The target was a phage baseplate protein from Sphingobacteriaceae, or possibly one domain of it: MQAIAPAEMLQLWEAGGKQTLIERSLLLLAKALPQQTPASLALLNIGERDSMLLLLREYLFGTRLKNTSACPKCAEVVEWENDTRHLHLQPADTIPIGSIHEFVKGEISIKYRLPDSNDLMKVTRDPLLYLSNPHQLLQDCIVDMHQDNKCITLTDLDNEILEGLDNQISEQAPQADISMMLSCPACRNQWEAKFDIISYLWVEIDVWATHLLHEIYLLASAFGWDEADILNMSGQRRAMYVKLIQS

The starting design was a minibinder of 73 residues: GREEMIKDFRELLKEIKERFEKKPITKKLLIRFFLEYLRTSYNEFVYRTGVEDPEVKKLYEEIRKILKEQLKK

The predicted pose of the binder on its target:
């Protein structure tokens, strides 16, 4: 991953107001991975995407995560903390983007890809369509399907084969399952708190961008420096000058 | 906005109850994607509005509970 210049991060943040959360995340990754495009990164499965977003977050903001969660029983706000270095599951073997996998049962052979961010965007755009056509997501992942060297379709499969295929693809499409068992200090209720990296990272970028614009305003107003010169300073140096203004 | 999210989540809840509780679930992959859709939609709503609306949160949690139960078989 490479550094993203402050000016470039502001441009991403400004553009993000018009984009979905998924689109914003892919654009952000593409800036940190210059050999990749948003289109190529959309081919990552959801777990791979989230793992890369965790790495990017570590690179941008460090390893410390702070979260709050409300107790579902008494609404007491509980703060919890993680270290992102402990949230990476085992090092996943990198599955090449666009890998073809195979499901075999008896004489039936089905080749498929893992579902990705493009598939999620289709579901997000029209969720009721996918509820009405429950096999559509599975069909979208299938590359090739044969029985004894004869091409077949999903409608040719009995429910047992469909369920087996669905289970296999679901198990291979890992999600970054970041959770913690919390205990309420007030009522001692226990629950599983989930951490959503894609949403969390964007909130941190929003806070960062807003803070940077405020620093630019203060420094430009106090010293008459151009925005470009202020942006070329380190974050530490900008903070030092802001302290001098506000002392 | 809030009214649209409530409408969308009420419709989603109704359709999920009709399709997943009343009929055998054969699509774990679809359930996993709906859990992701649900989570990202709710979190975007909270981000854009700055609040956890009680009615939206109730719908979100109810749908999530049904989907997680179906995932367990």
């Amino acid at each position: 991953m490479q550094a993203i210049a402050p000016a470039e991060m502001l441009q991403l943040w400004e553009a993000g107001g018009k984009q979905t959360l998924i689109e914003r995340s892919l654009l952000l990754l593409a800036k940190a991975l210059p050999q990749q495009t948003p289109a190529s990164l959309a081919l990552l499965n959801i777990g791979e995407r989230d793992s890369m977003l965790l790495l990017l977050r570590e690179y941008l903001f460090g390893t410390r995560l702070k979260n709050t969660s409300a107790c579902p029983k008494c609404a007491e706000v509980v703060e919890w903390e993680n270290d992102t270095r402990h949230l990476h599951l085992q090092p996943a073997d990198t599955i090449p983007i666009g890998s073809i996998h195979e499901f075999v049962k008896g004489e039936i052979s089905i080749k498929y890809r893992l579902p990705d961010s493009n598939d999620l965007m289709k579901v997000t755009r029209d969720p009721l369509l996918y509820l009405s056509n429950p096999h559509q997501l599975l069909q979208d992942c299938i590359v090739d399907m044969h029985q004894d060297n004869k091409c077949i379709t999903l409608t040719d499969l009995d429910n047992e084969i469909l369920e087996g295929l669905d289970n296999q693809i679901s198990e291979q499409a890992p999600q970054a399952d970041i959770s913690m068992m919390l205990s309420c200090p007030a009522c001692r209720n226990q629950w599983e708190a989930k951490f959503d990296i894609i949403s969390y990272l964007w909130v941190e970028i929003d806070v960062w961008a807003t803070h940077l614009l405020h620093e630019i305003y203060l420094l430009a107003s106090a010293f008459g420096w151009d925005e470009a010169d202020i942006l070329n300073m380190s974050g530490q140096r900008r903070a030092m000058y802001v302290k001098l203004i506000q002392s | 906005g809030r009214e649209e999210m409530i409408k969308d989540f009420r419709e989603l809840l109704k359709e999920i109850k009709e399709r997943f509780e009343k009929k055998p679930i054969t699509k774990k992959l679809l359930i996993r994607f709906f859990l992701e859709y649900l989570r990202t939609s709710y979190n975007e709503f909270v981000y854009r509005t700055g609040v956890e609306d009680p009615e939206v949160k109730k719908l979100y949690e109810e749908i999530r509970k049904i989907l997680k139960e179906q995932l367990k078989k």

Let's begin with the site, which was mostly helical. The binder's second helix lay across a hydrophobic patch including the target's P115, L120, V123, P127, L131 and L137. At one end it met the target's D166, N167 and S170, and at the other R24, D196 and W202. Its first helix rested on the target's L128 and L131.

All the structures and binding outcomes here were computed, not measured. Each mutant was compared with the best design up to that point, which I'll call the parent.

## Mutant 1: K28T

With K28T in the binder, the complex was predicted to be about as stable as before. This lysine, at the start of helix 2, had leaned against the target's N167 while its backbone hydrogen-bonded to D166. Threonine gave up the packing but kept the backbone bond, suggesting that the long side chain added little.

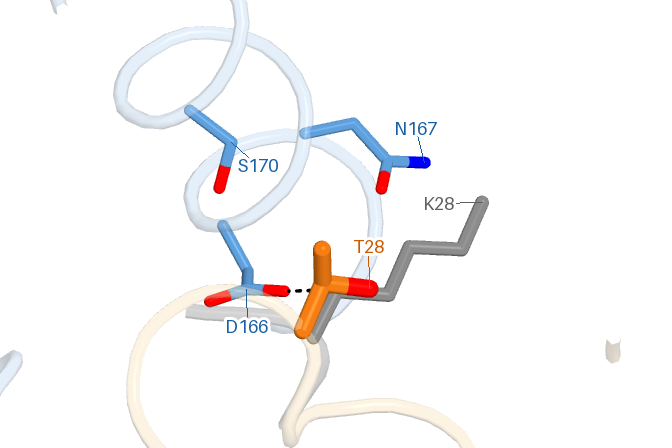
K28T beside the target's D166, N167 and S170, with the old side chain in gray, the new one in orange and target residues in blue. Here and below, any dashes link polar atoms that lie close in one sampled model; some don't hold up in repeat predictions, and the text doesn't count them.

## Mutant 2: K28N

The K28N substitution left predicted affinity essentially intact. Asparagine also kept the backbone bond to the target's D166, and it hydrogen-bonded to N167. That bond brought no net benefit, so the parent retained its lysine.

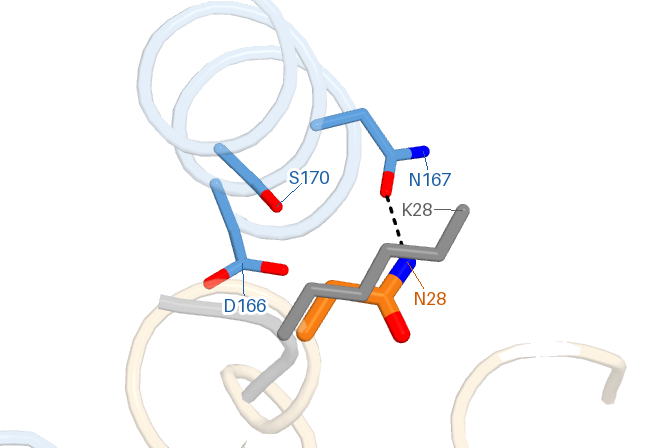
K28N with the target's D166, N167 and S170.

## Mutant 3: R32Q

Versus the parent, R32Q was predicted to bind about equally well. The arginine in helix 2 had hydrogen-bonded to the target's S170, whereas glutamine simply rested against it. Apparently neither the charge nor that bond was essential, and the parent stayed unchanged.

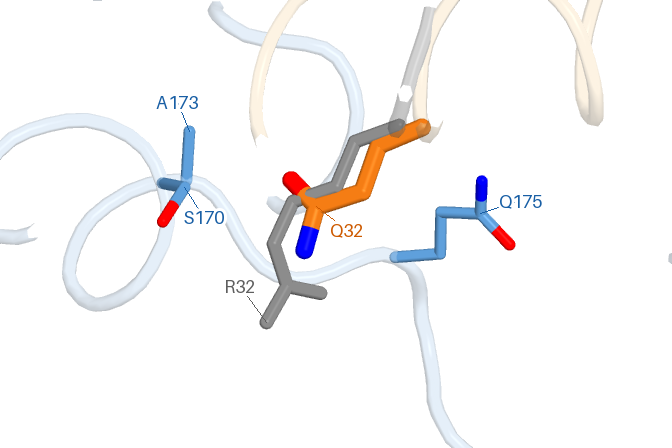
R32Q near the target's S170, A173 and Q175.

## Mutant 4: Y37F

For Y37F, the predicted outcome was a gain of affinity. Midway along helix 2, tyrosine had sat against the target's T124 and P127. Phenylalanine kept both contacts and also reached V123. The two side chains differ only by a hydroxyl, which is costly to withdraw from water without a bonding partner, so this largely nonpolar surface probably suited the plain ring better. This mutant became the parent.

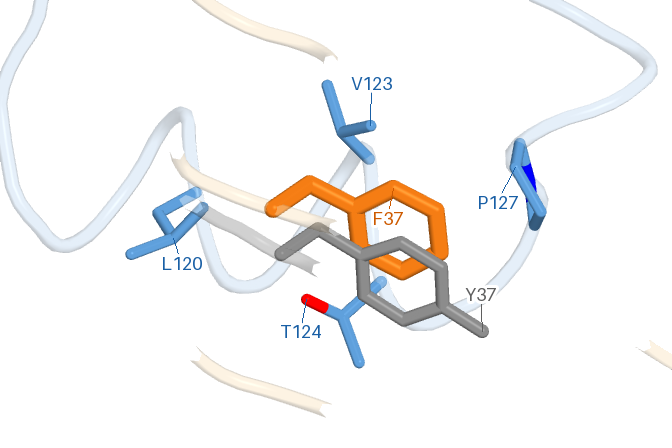
Y37F with the target's L120, V123, T124 and P127.

## Mutant 5: F20I

Once the binder acquired F20I, the modelled complex was more stable. The phenylalanine in helix 1 had only grazed the target's L131, but isoleucine packed against it. The binder's I25 now met that leucine too, while its L12 and R19 gained contacts with the target's P127 and L128, respectively. The smaller, branched side chain may have let helix 1 settle more snugly. F20I was carried forward alongside Y37F.

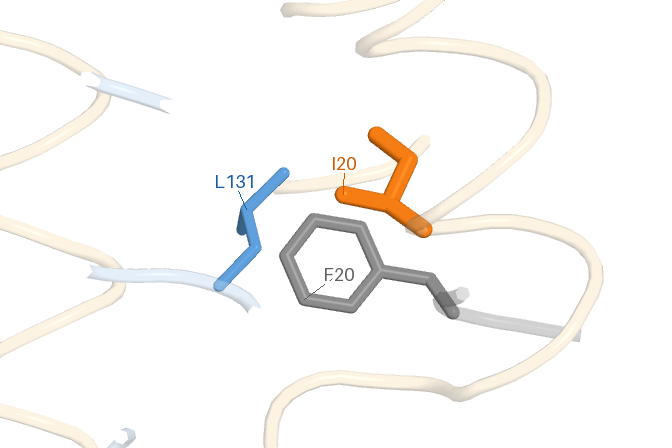
F20I beside the target's L131, with the old binder laid onto the new pose.

## Mutant 6: I16L

The I16L substitution made little difference to computed affinity. Isoleucine in helix 1 had packed against the target's P127, while leucine just brushed P127, L128 and L131. An equally large hydrophobic side chain seemed sufficient despite the looser contact. The parent kept I16.

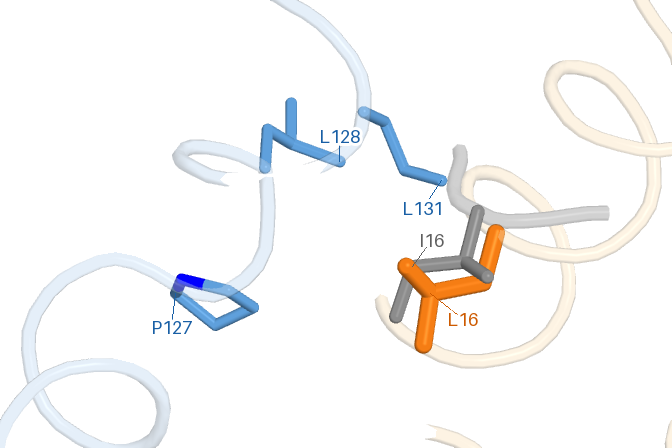
I16L with the target's P127, L128 and L131.

## Mutant 7: R48N

Compared with the parent, R48N was expected to bind about as well. Arginine, late in helix 2, had hydrogen-bonded to the backbone of the target's Q19, and the shorter asparagine found no lasting partner. Perhaps that bond was worth little because water could replace it. The substitution was not adopted.

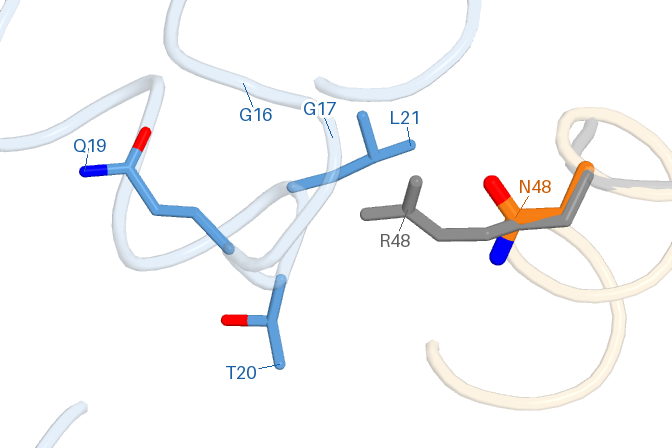
R48N near the target's G17, Q19 and T20.

## Mutant 8: E44D

For E44D, the prediction was no appreciable change in affinity. Glutamate in helix 2 had touched the target's T20 and L21 and hydrogen-bonded to the L21 backbone. Aspartate, one carbon shorter, preserved the charge and the L21 packing alone. The extra reach appeared dispensable, though E44 stayed in the parent.

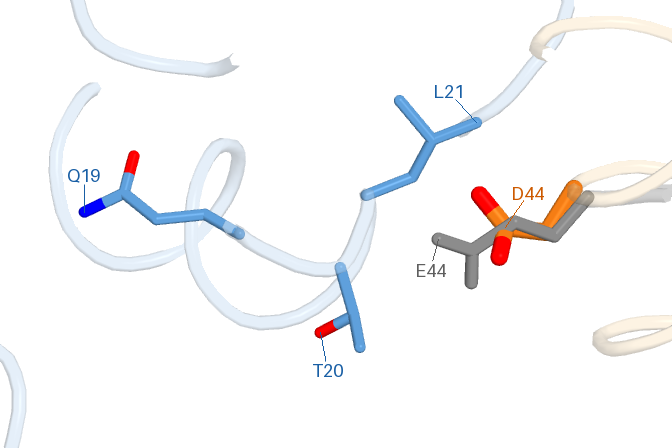
E44D beside the target's Q19, T20 and L21.

## Mutant 9: F37Y

With F37Y, the complex was predicted to be less stable. Restoring the hydroxyl removed the contact with the target's V123, leaving T124 and P127. Elsewhere, a salt bridge formed between the binder's E36 and the target's R49, while helix 1 lost contacts. Phenylalanine had now been preferred both with and without F20I, which supported the idea of a nonpolar site, and it remained in place.

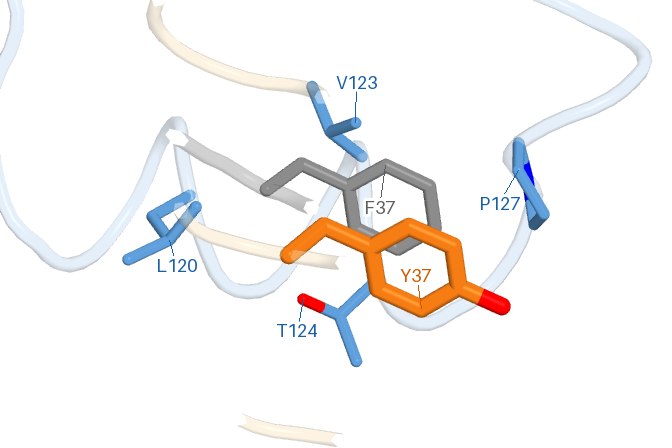
F37Y with the target's L120, V123, T124 and P127.

## Mutant 10: K73H

The K73H substitution left modelled affinity about where it was. This was the binder's last residue, and neither lysine nor histidine engaged the target consistently, so there was probably little to gain or lose. The parent was unchanged.

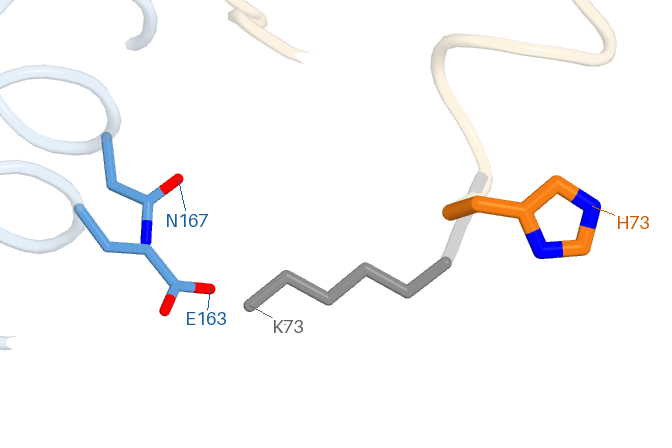
K73H shown with the target's E163 and N167.

## Mutant 11: F33V

Versus the parent, F33V was predicted to bind better. The ring in helix 2 had contacted the target's I46, P115, D119, L120, V123 and L137, yet valine kept only P115 and L137. Those contacts alone did not explain the gain.

One possibility is that the ring had crowded the interface and valine let the helix sit more comfortably. Neighboring contacts did shift: the binder's K27 gained the target's P134 and its R32 bonded to the backbone of the target's S170, although some packing was lost elsewhere. F33V joined Y37F and F20I in the parent.

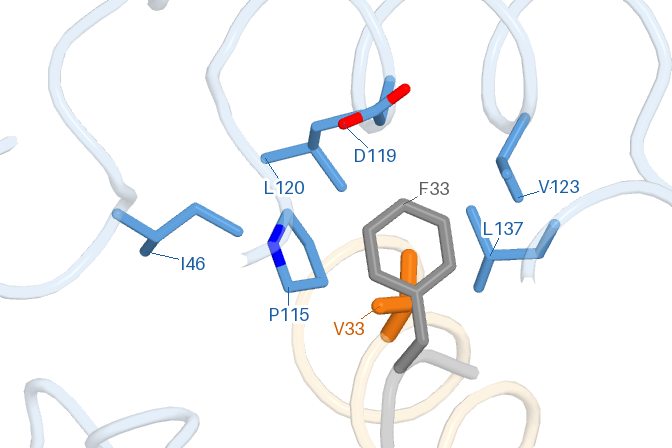
F33V with the target's I46, P115, D119, L120, V123 and L137.

## Mutant 12: K27E

For K27E, the computed result was essentially unchanged affinity. In the loop before helix 2, lysine had lain against the target's P134 and D166. Glutamate kept P134 and exchanged the acidic D166 for H135. Since even a reversal was tolerated, charge seemed to matter little here. The parent kept K27.

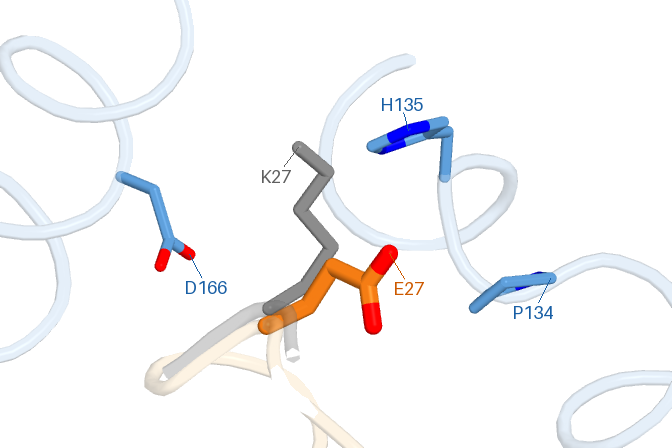
K27E near the target's P134, H135 and D166.

## Mutant 13: F34I

When the binder took on F34I, the modelled complex was about as stable as before. Phenylalanine in helix 2 had packed against the target's V123, P127 and L131, while isoleucine only skimmed V123 and L131. Staying hydrophobic may have been enough, but with no advantage the substitution was left behind.

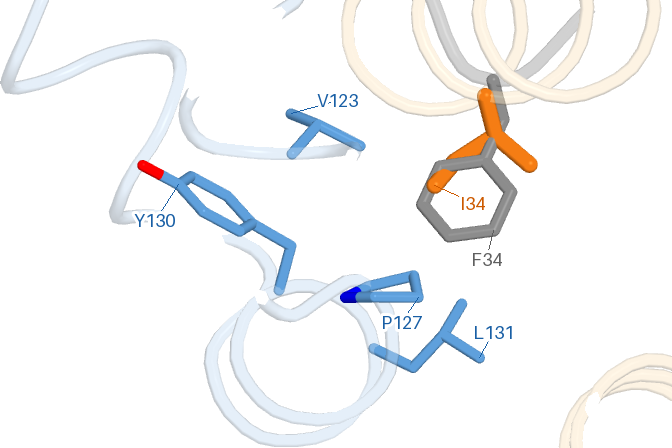
F34I with the target's V123, P127, Y130 and L131.

## Mutant 14: I16E

The I16E substitution severely compromised predicted affinity. Isoleucine had rested on the target's P127, whereas glutamate made no sustained contact. Along helix 1, the binder's L12 and E15 lost their packing against the target's P127 and L128, and its R19 lost a hydrogen bond to the target's S132.

Remember that leucine had been tolerated here with only glancing contacts. The likelier problem was therefore the charge, which may have unsettled helix 1 beside a hydrophobic surface. The parent kept isoleucine.

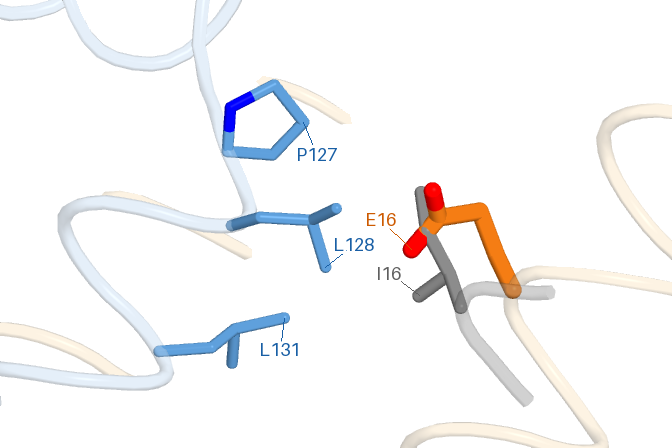
I16E with the target's P127, L128 and L131.

## Mutant 15: F34L

Against the parent, F34L was expected to bind about equally well. Leucine gave up the ring's packing against the target's P127 and only lightly touched V123 and L131, while the binder's V33 picked up the target's V123. As with isoleucine, a smaller hydrophobic side chain seemed adequate, and the parent stood.

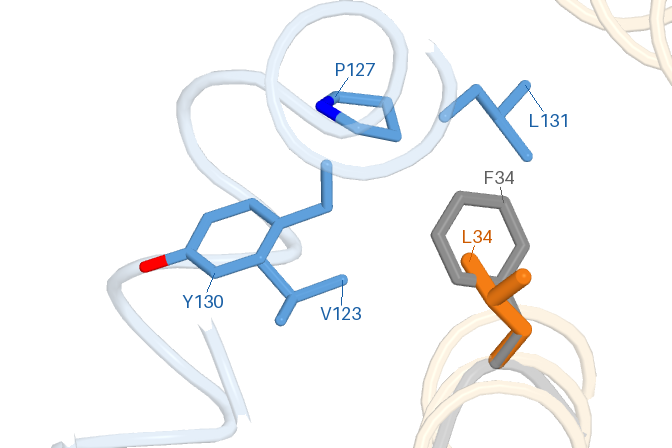
F34L with the target's V123, P127, Y130 and L131.

## The best design and what the predictions favored

The best design was mutant 11, which combined F20I, F33V and Y37F and was predicted to bind far better than the start: GREEMIKDFRELLKEIKERIEKKPITKKLLIRVFLEFLRTSYNEFVYRTGVEDPEVKKLYEEIRKILKEQLKK

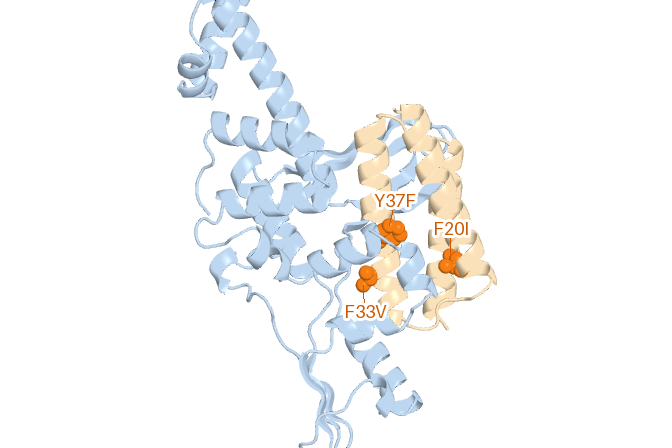
The whole final complex, with the target in pale blue, the binder in pale orange and the side chains that differ from the start as orange spheres.

So what did this target want? The predictions favored a well-fitted hydrophobic face, with binder positions 29, 30, 33, 34 and 37 covering the target's P115, V123, P127, L131 and L137, supported by positions 12, 16 and 20 of binder helix 1. They preferred phenylalanine to tyrosine at 37, but smaller branched side chains to a ring at 20 and 33, namely isoleucine and valine. Position 16 accepted isoleucine or leucine, and 34 accepted either of those or phenylalanine.

Around that face, binder positions 27, 28, 32, 44 and 48 tolerated the polar alternatives tried, without benefit. The binder's R39, N43 and Y47 made polar contacts around the target's D196, S199 and W202, but like its L12, L29 and L30 they were never varied, so their preferences remained untested. What the predictions argued against was aromatic bulk at binder positions 20 and 33, a hydroxyl on the ring at 37 and, most strongly, a negative charge at 16.